Client: Which surface of the target does this nanobody have to cover? The target is a bacterial coiled coil domain-containing protein.

Target sequence: MALTRADLDKLVQDLKQRRDELRVKMSLARAEARDEWEKLEQKWEELEAKLEAKADKLEDVAEETTENLEAALELAAEELKKGYARIRAML

Starting nanobody: QVQLQESGGGLVQAGGSLRLSCAASGSISSFDFVGWYRQAPGKQREFVAISVDDDLTYAGSVKGRFTISRDNAKNTVYLQMNSLEPEDTAVYYCNVEKNFDEYWGQGTQVTVSA

In silico complex, binder last:
Amino acid sequence: MALTRADLDKLVQDLKQRRDELRVKMSLARAEARDEWEKLEQKWEELEAKLEAKADKLEDVAEETTENLEAALELAAEELKKGYARIRAML
Amino acid sequence: QVQLQESGGGLVQAGGSLRLSCAASGSISSFDFVGWYRQAPGKQREFVAISVDDDLTYAGSVKGRFTISRDNAKNTVYLQMNSLEPEDTAVYYCNVEKNFDEYWGQGTQVTVSA
């Protein structure tokens, strides 16, 4: 079942909080965790770009493009959620 | 809201095997992360095996000897421990994450005698 807009917004907000919590711990992390963290930071930048693109699309009123962007956001957010869980296990 | 109960620990001779179980009070298919950790006396808790979807990761000291698995129908996570060594003696904990909340079991003791 696809996430609602409110559920997606909540997920992104929770991801931002988890990222902030983990970032504080990364200076003491082992090399393996830091390497994985760097990959996740690239994925976070991609999520931010998709969020920015979504904000711009609201002005264009293109419904199909908006739906595709929301699906891509959901996938990116789920990937980050799993990645942060893996980082937590390594710390 | 999630309750976890570990079982299957006990005393075993070196070279032996044990299978630990972690029964969950809810559907394990909803967990973002499932893992086993252990804590030996006087040491910090360390990860043993973790599962994120089909991506499995093992601590180096147990790789090839331990296997994490799930049974969704029984809402149970397992840790199969083979070729046990005295250094595996510890309290073993089940840990899960759901919607960014962490849940821990109370632990089960594993003791491996020489």
């Amino acid at each position: 079942m696809a996430l609602t807009r409110a559920d997606l917004d909540k997920l992104v907000q929770d991801l931002k909080q988890r990222r902030d919590e983990l970032r504080v711990k990364m200076s003491l992390a082992r090399a393996e965790a830091r390497d994985e963290w760097e990959k996740l930071e690239q994925k976070w930048e991609e999520l931010e770009a998709k969020l920015e693109a979504k904000a711009d699309k609201l002005e264009d009123v293109a419904e199909e493009t908006t739906e595709n962007l929301e699906a891509a956001l959901e996938l990116a957010a789920e990937e980050l959620k799993k990645g942060y869980a893996r980082i937590r296990a390594m710390l | 809201q999630v309750q976890l109960q570990e079982s299957g620990g006990g005393l075993v001779q070196a070279g032996g095997s044990l299978r630990l179980s972690c029964a969950a009070s809810g559907s394990i298919s909803s967990f973002d992360f499932v893992g086993w950790y252990r804590q030996a006396p006087g040491k910090q808790r360390e990860f043993v095996a973790i599962s994120v979807d089909d991506d499995l990761t093992y601590a180096g000291s147990v790789k090839g000897r331990f296997t994490i698995s799930r049974d969704n129908a029984k809402n149970t996570v397992y840790l199969q421990m083979n070729s046990l060594e005295p250094e595996d003696t510890a309290v073993y904990y089940c840990n899960v994450e759901k919607n960014f909340d962490e849940y821990w079991g109370q632990g089960t003791q594993v003791t491996v005698s020489a």

Consultant: A mostly helical patch, formed chiefly by target residues between K10 and R18 and between E78 and M90. Every structure and outcome we discuss is a model's prediction, plausible but untested by experiment. Nanobody positions are numbered sequentially, not by an antibody scheme. Each round mutates the best design so far, the parent sequence, and is compared with it.

Client: What happens with V52→Y in CDR2 and E97→W in CDR3?

Consultant: The pair is predicted to impair binding. Both mutations add aromatic bulk, and one removes a negative charge. Neither the starting nanobody nor this variant can be placed reliably on the target, so contacts offer no explanation.

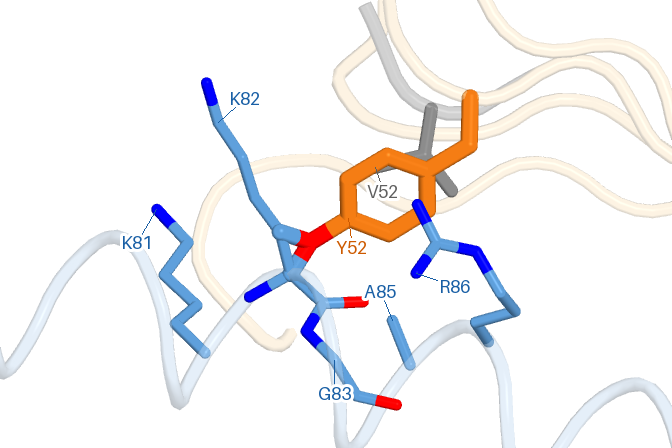
V52→Y, with the old side chain in gray, the new one in orange, and target residues including K82, A85 and R86 in blue. Each close-up shows one of several predicted models, with close polar atoms joined by dashes; only those that persist from model to model count as bonds in the text.

Client: And V52→W with D53→E, both in CDR2?

Consultant: Predicted affinity is lower. A small side chain becomes a large ring system and its acidic neighbour lengthens, but the placement stays uncertain and neither mutation can be singled out.

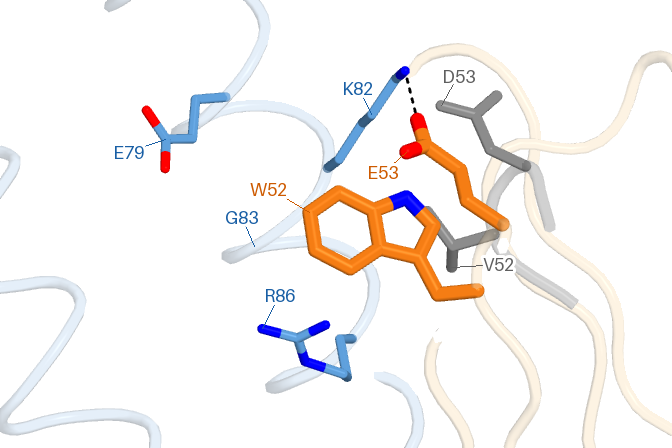
V52→W and D53→E, with target E79, K82 and R86.

Client: What about V52→I alone?

Consultant: Predicted binding is about the same. Isoleucine keeps valine's branched, hydrophobic character with an extra carbon. There is still no dependable binding geometry, and the parent sequence keeps valine.

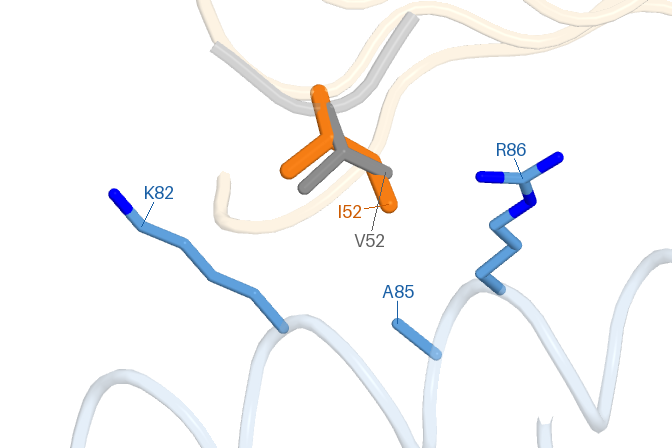
V52→I, with target K82, A85 and R86.

Client: How do D53→L in CDR2 and F100→M in CDR3 fare?

Consultant: This variant is predicted to bind more weakly. It gives up both a negative charge and an aromatic ring. Either loss could matter, but the complex is too uncertain to tell.

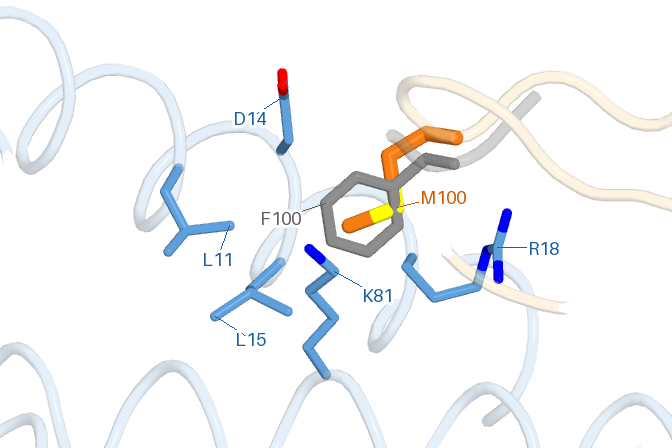
F100→M, with target L11, D14, L15, R18 and K81.

Client: What does D32→R do in CDR1?

Consultant: It is predicted to impair binding. No trustworthy contacts are available, though the target patch is rich in lysine and arginine, so turning a negative charge positive may be electrostatically unfavorable.

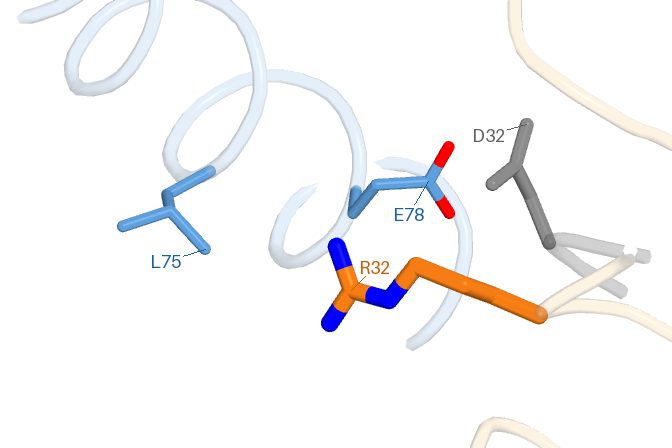
D32→R, with the old binder laid onto the new pose and target L75 and E78 drawn.

Client: And F100→N in CDR3?

Consultant: Predicted affinity is lower, so the starting nanobody remains the parent sequence. A small polar amide offers less surface to bury than a phenyl ring, but without a settled placement that explanation is a guess.

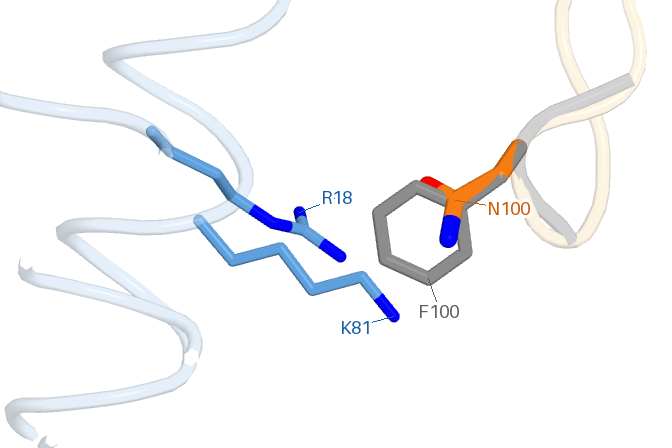
F100→N, with the old binder laid onto the new pose and target R18 and K81 drawn.

Client: What comes of D54→E in CDR2 with N99→Y in CDR3?

Consultant: The modelled interface improves, and both mutations enter the parent sequence. The nanobody now takes a credible position. Its Y99 rests against target L11, D14 and K81 and hydrogen-bonds to D14, while its E54 makes no lasting contact. Tyrosine plausibly suits this mixed surface by combining a broad ring with a polar hydroxyl, although the round doesn't separate the two mutations.

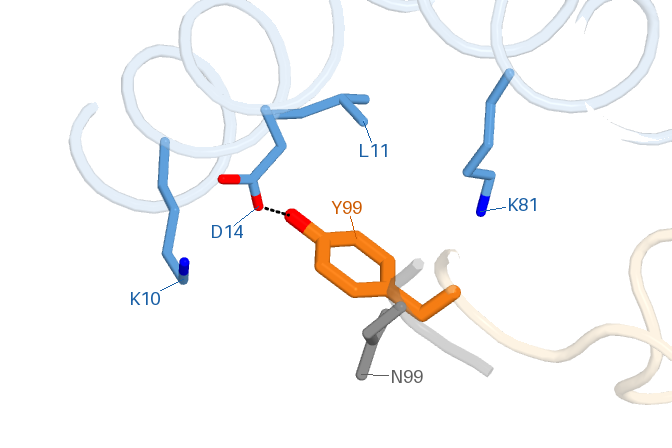
N99→Y, with target K10, L11, D14 and K81.

Client: How about F33→A in CDR1?

Consultant: The nanobody is predicted to bind more tightly, and the mutation is kept. The phenylalanine touched target A89. The alanine sits against target A85 instead, and the nanobody's framework Y37 gains a hydrogen bond to target R88. Removing the ring may let the nanobody settle more snugly onto the helix.

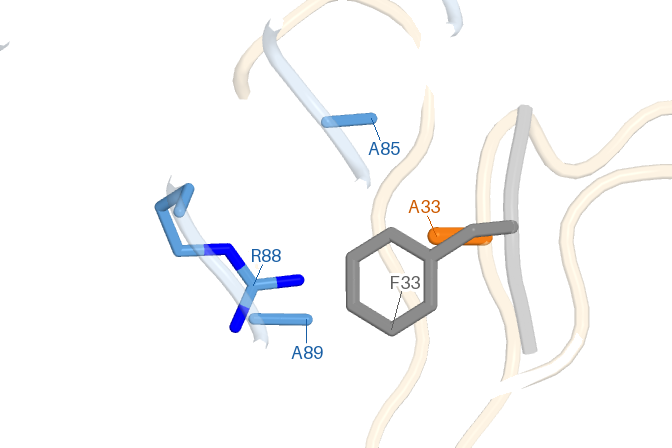
F33→A, with target A85, R88 and A89.

Client: And its CDR1 neighbour, V34→A?

Consultant: Predicted affinity is essentially unchanged, so valine stays. Neither side chain consistently reaches the target, which fits that result.

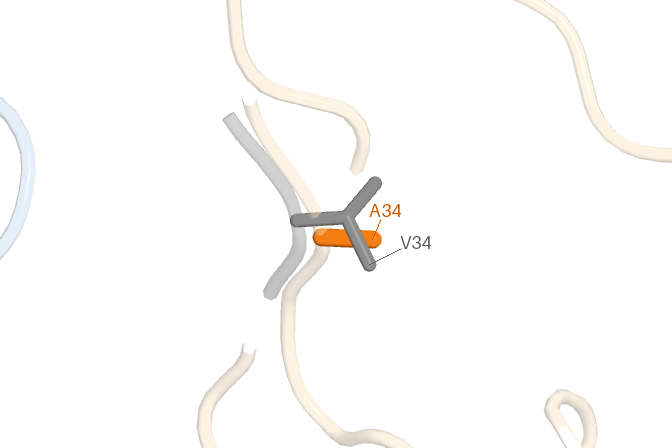
V34→A, with no target residue close enough to be drawn.

Client: What about D32→E in CDR1 together with N95→Q in CDR3?

Consultant: The modelled interface deteriorates sharply, and the pair is dropped. In the parent sequence, D32 forms a salt bridge with target K81, and N95 hydrogen-bonds to target R88. The variant no longer has a reliable placement. Each mutation keeps the functional group but adds a methylene, suggesting that reach matters at one or both positions.

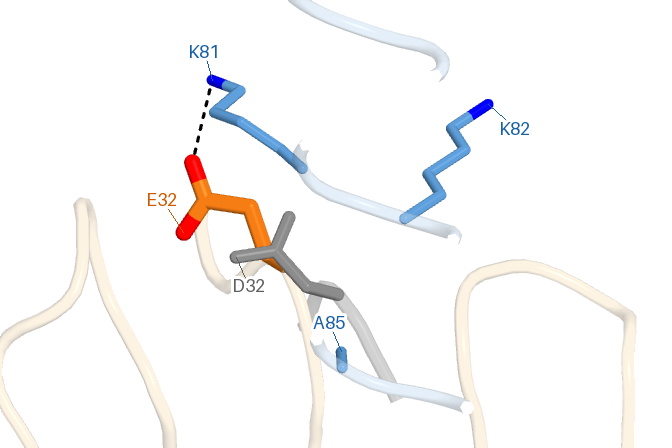
D32→E, with target K81, K82 and A85.

Client: How does Y99→D in CDR3 turn out?

Consultant: It is predicted to bind more weakly, so tyrosine stays. Aspartate forms a salt bridge with target K81, and the backbone of nanobody F100 gains a hydrogen bond to target R18. However, the tyrosine's packing and its bond to target D14 disappear, as does the bond from nanobody Y37 to target R88. The new charge pair apparently cannot repay those losses.

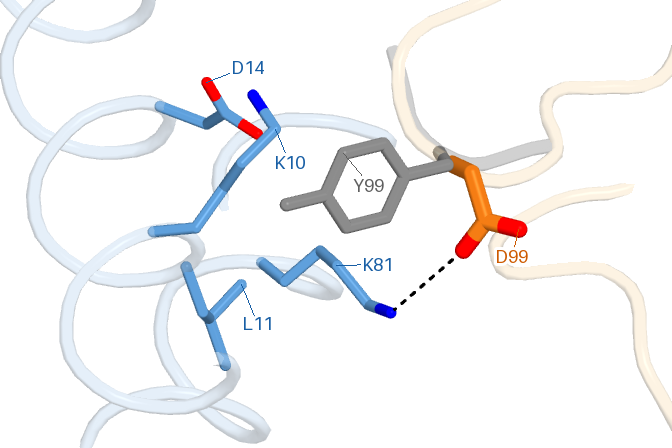
Y99→D, with target K10, L11, D14 and K81.

Client: What does I50→V do in CDR2?

Consultant: It is predicted to improve binding and joins the parent sequence. Both isoleucine and valine lie against target A89, so the contacts don't explain the gain. The smaller side chain may simply fit more easily.

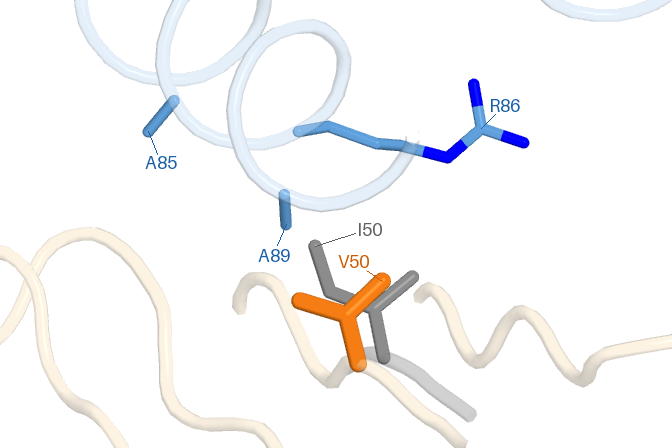
I50→V, with target A85, R86 and A89.

Client: And E102→W in CDR3?

Consultant: Predicted affinity is lower, and glutamate is retained. Tryptophan still leans on target R88 but cannot form glutamate's salt bridge with it, and nanobody Y37 and N95 also lose their hydrogen bonds to that arginine. The glutamate may hold R88 in position for its other partners.

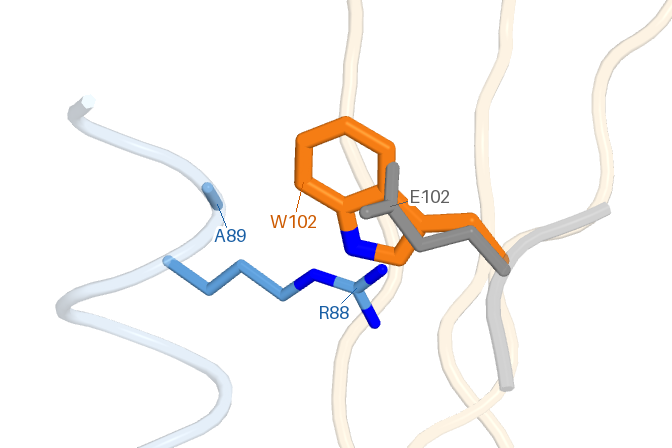
E102→W, with target R88 and A89.

Client: What about the adjacent D101→E?

Consultant: The modelled interface is no better or worse, and the parent sequence stands. The charge is conserved, and neither acid engages the target steadily.

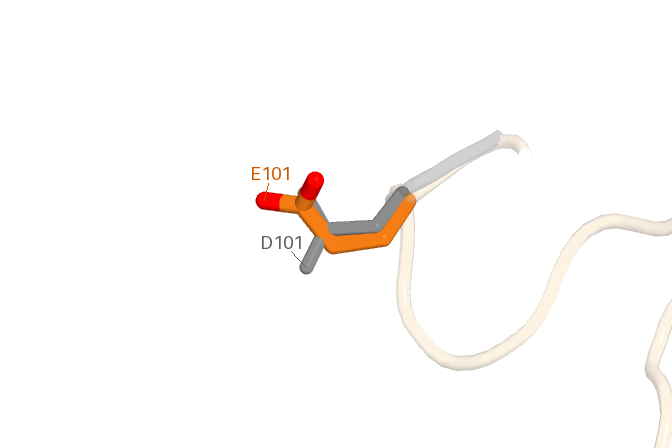
D101→E, with no target residue near enough to be shown.

Client: How does T57→L in CDR2 fare?

Consultant: It is predicted to bind far more weakly and is not kept. Threonine hydrogen-bonds to target R86 and touches target M90. Leucine touches both but has no hydroxyl for that bond. Losing the polar partner for R86, perhaps with crowding from the larger side chain, is a likely cause.

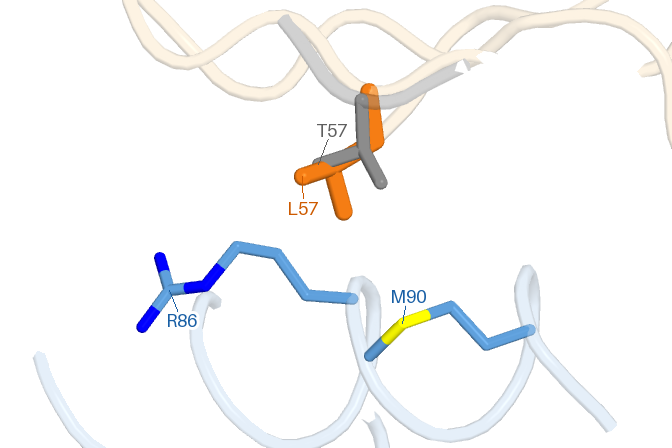
T57→L, with target R86 and M90.

Client: What does V34→A in CDR1 do now that the parent sequence carries V50?

Consultant: Predicted binding again holds level, and V34 remains. With either side chain, the position still has no persistent contact with the target.

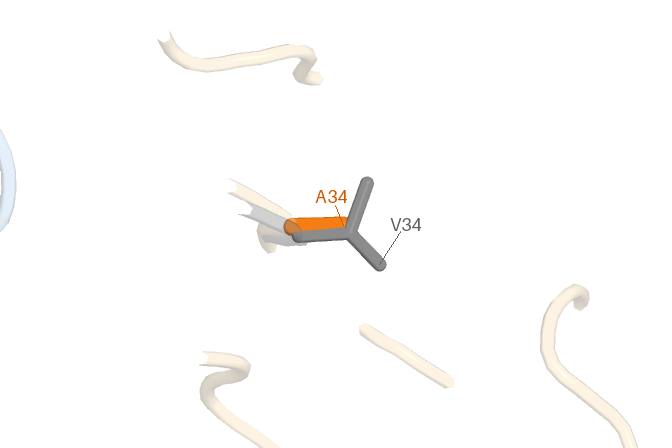
V34→A, with no target residue within drawing range.

Client: Which design comes out best overall?

Consultant: The one carrying F33→A, I50→V, D54→E and N99→Y. It is predicted to bind far more tightly than the starting nanobody, although confidence in its modelled interface is only moderate.

Its sequence is: QVQLQESGGGLVQAGGSLRLSCAASGSISSFDAVGWYRQAPGKQREFVAVSVDEDLTYAGSVKGRFTISRDNAKNTVYLQMNSLEPEDTAVYYCNVEKYFDEYWGQGTQVTVSA

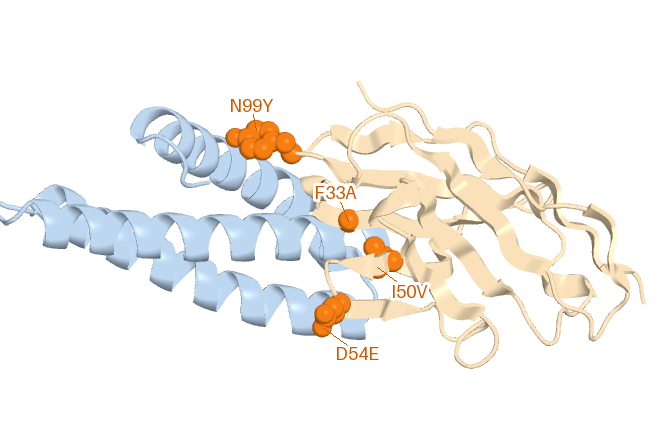
The whole final complex, with the target in pale blue, the nanobody in pale orange, and side chains that differ from the start as orange spheres.

Client: So what does this target want from a binder?

Consultant: The predictions favor acidic and polar partners for its lysines and arginines. Nanobody D32, D53 and D55 form salt bridges with target K81, K82 and R86 respectively, and nanobody E97 pairs with target R18 and R88. Target R88 also takes a salt bridge from E102 and hydrogen bonds from Y37 and N95, while target R86 takes a hydrogen bond from the small, polar T57.

They also favor aromatic rings in CDR3, where Y99 and F100 cover target L11, D14 and K81, with F100 extending to target L15 and R18. Facing target A85 and A89, smaller side chains do better, namely alanine at 33 and valine at 50. Nanobody V52 lies along target K82 and R86, and framework F47 meets target M90.

The predictions argue against reversing the charge at nanobody position 32, lengthening 32 and 95 together, trading the rings at 99 or 100 for small polar groups, or putting bulky hydrophobic residues at 57 or 102. Large aromatics at 52 are also suspect, though they appear only alongside other mutations. Conservative changes at 34 and 101, which lack steady contact with the target, are expected to offer little.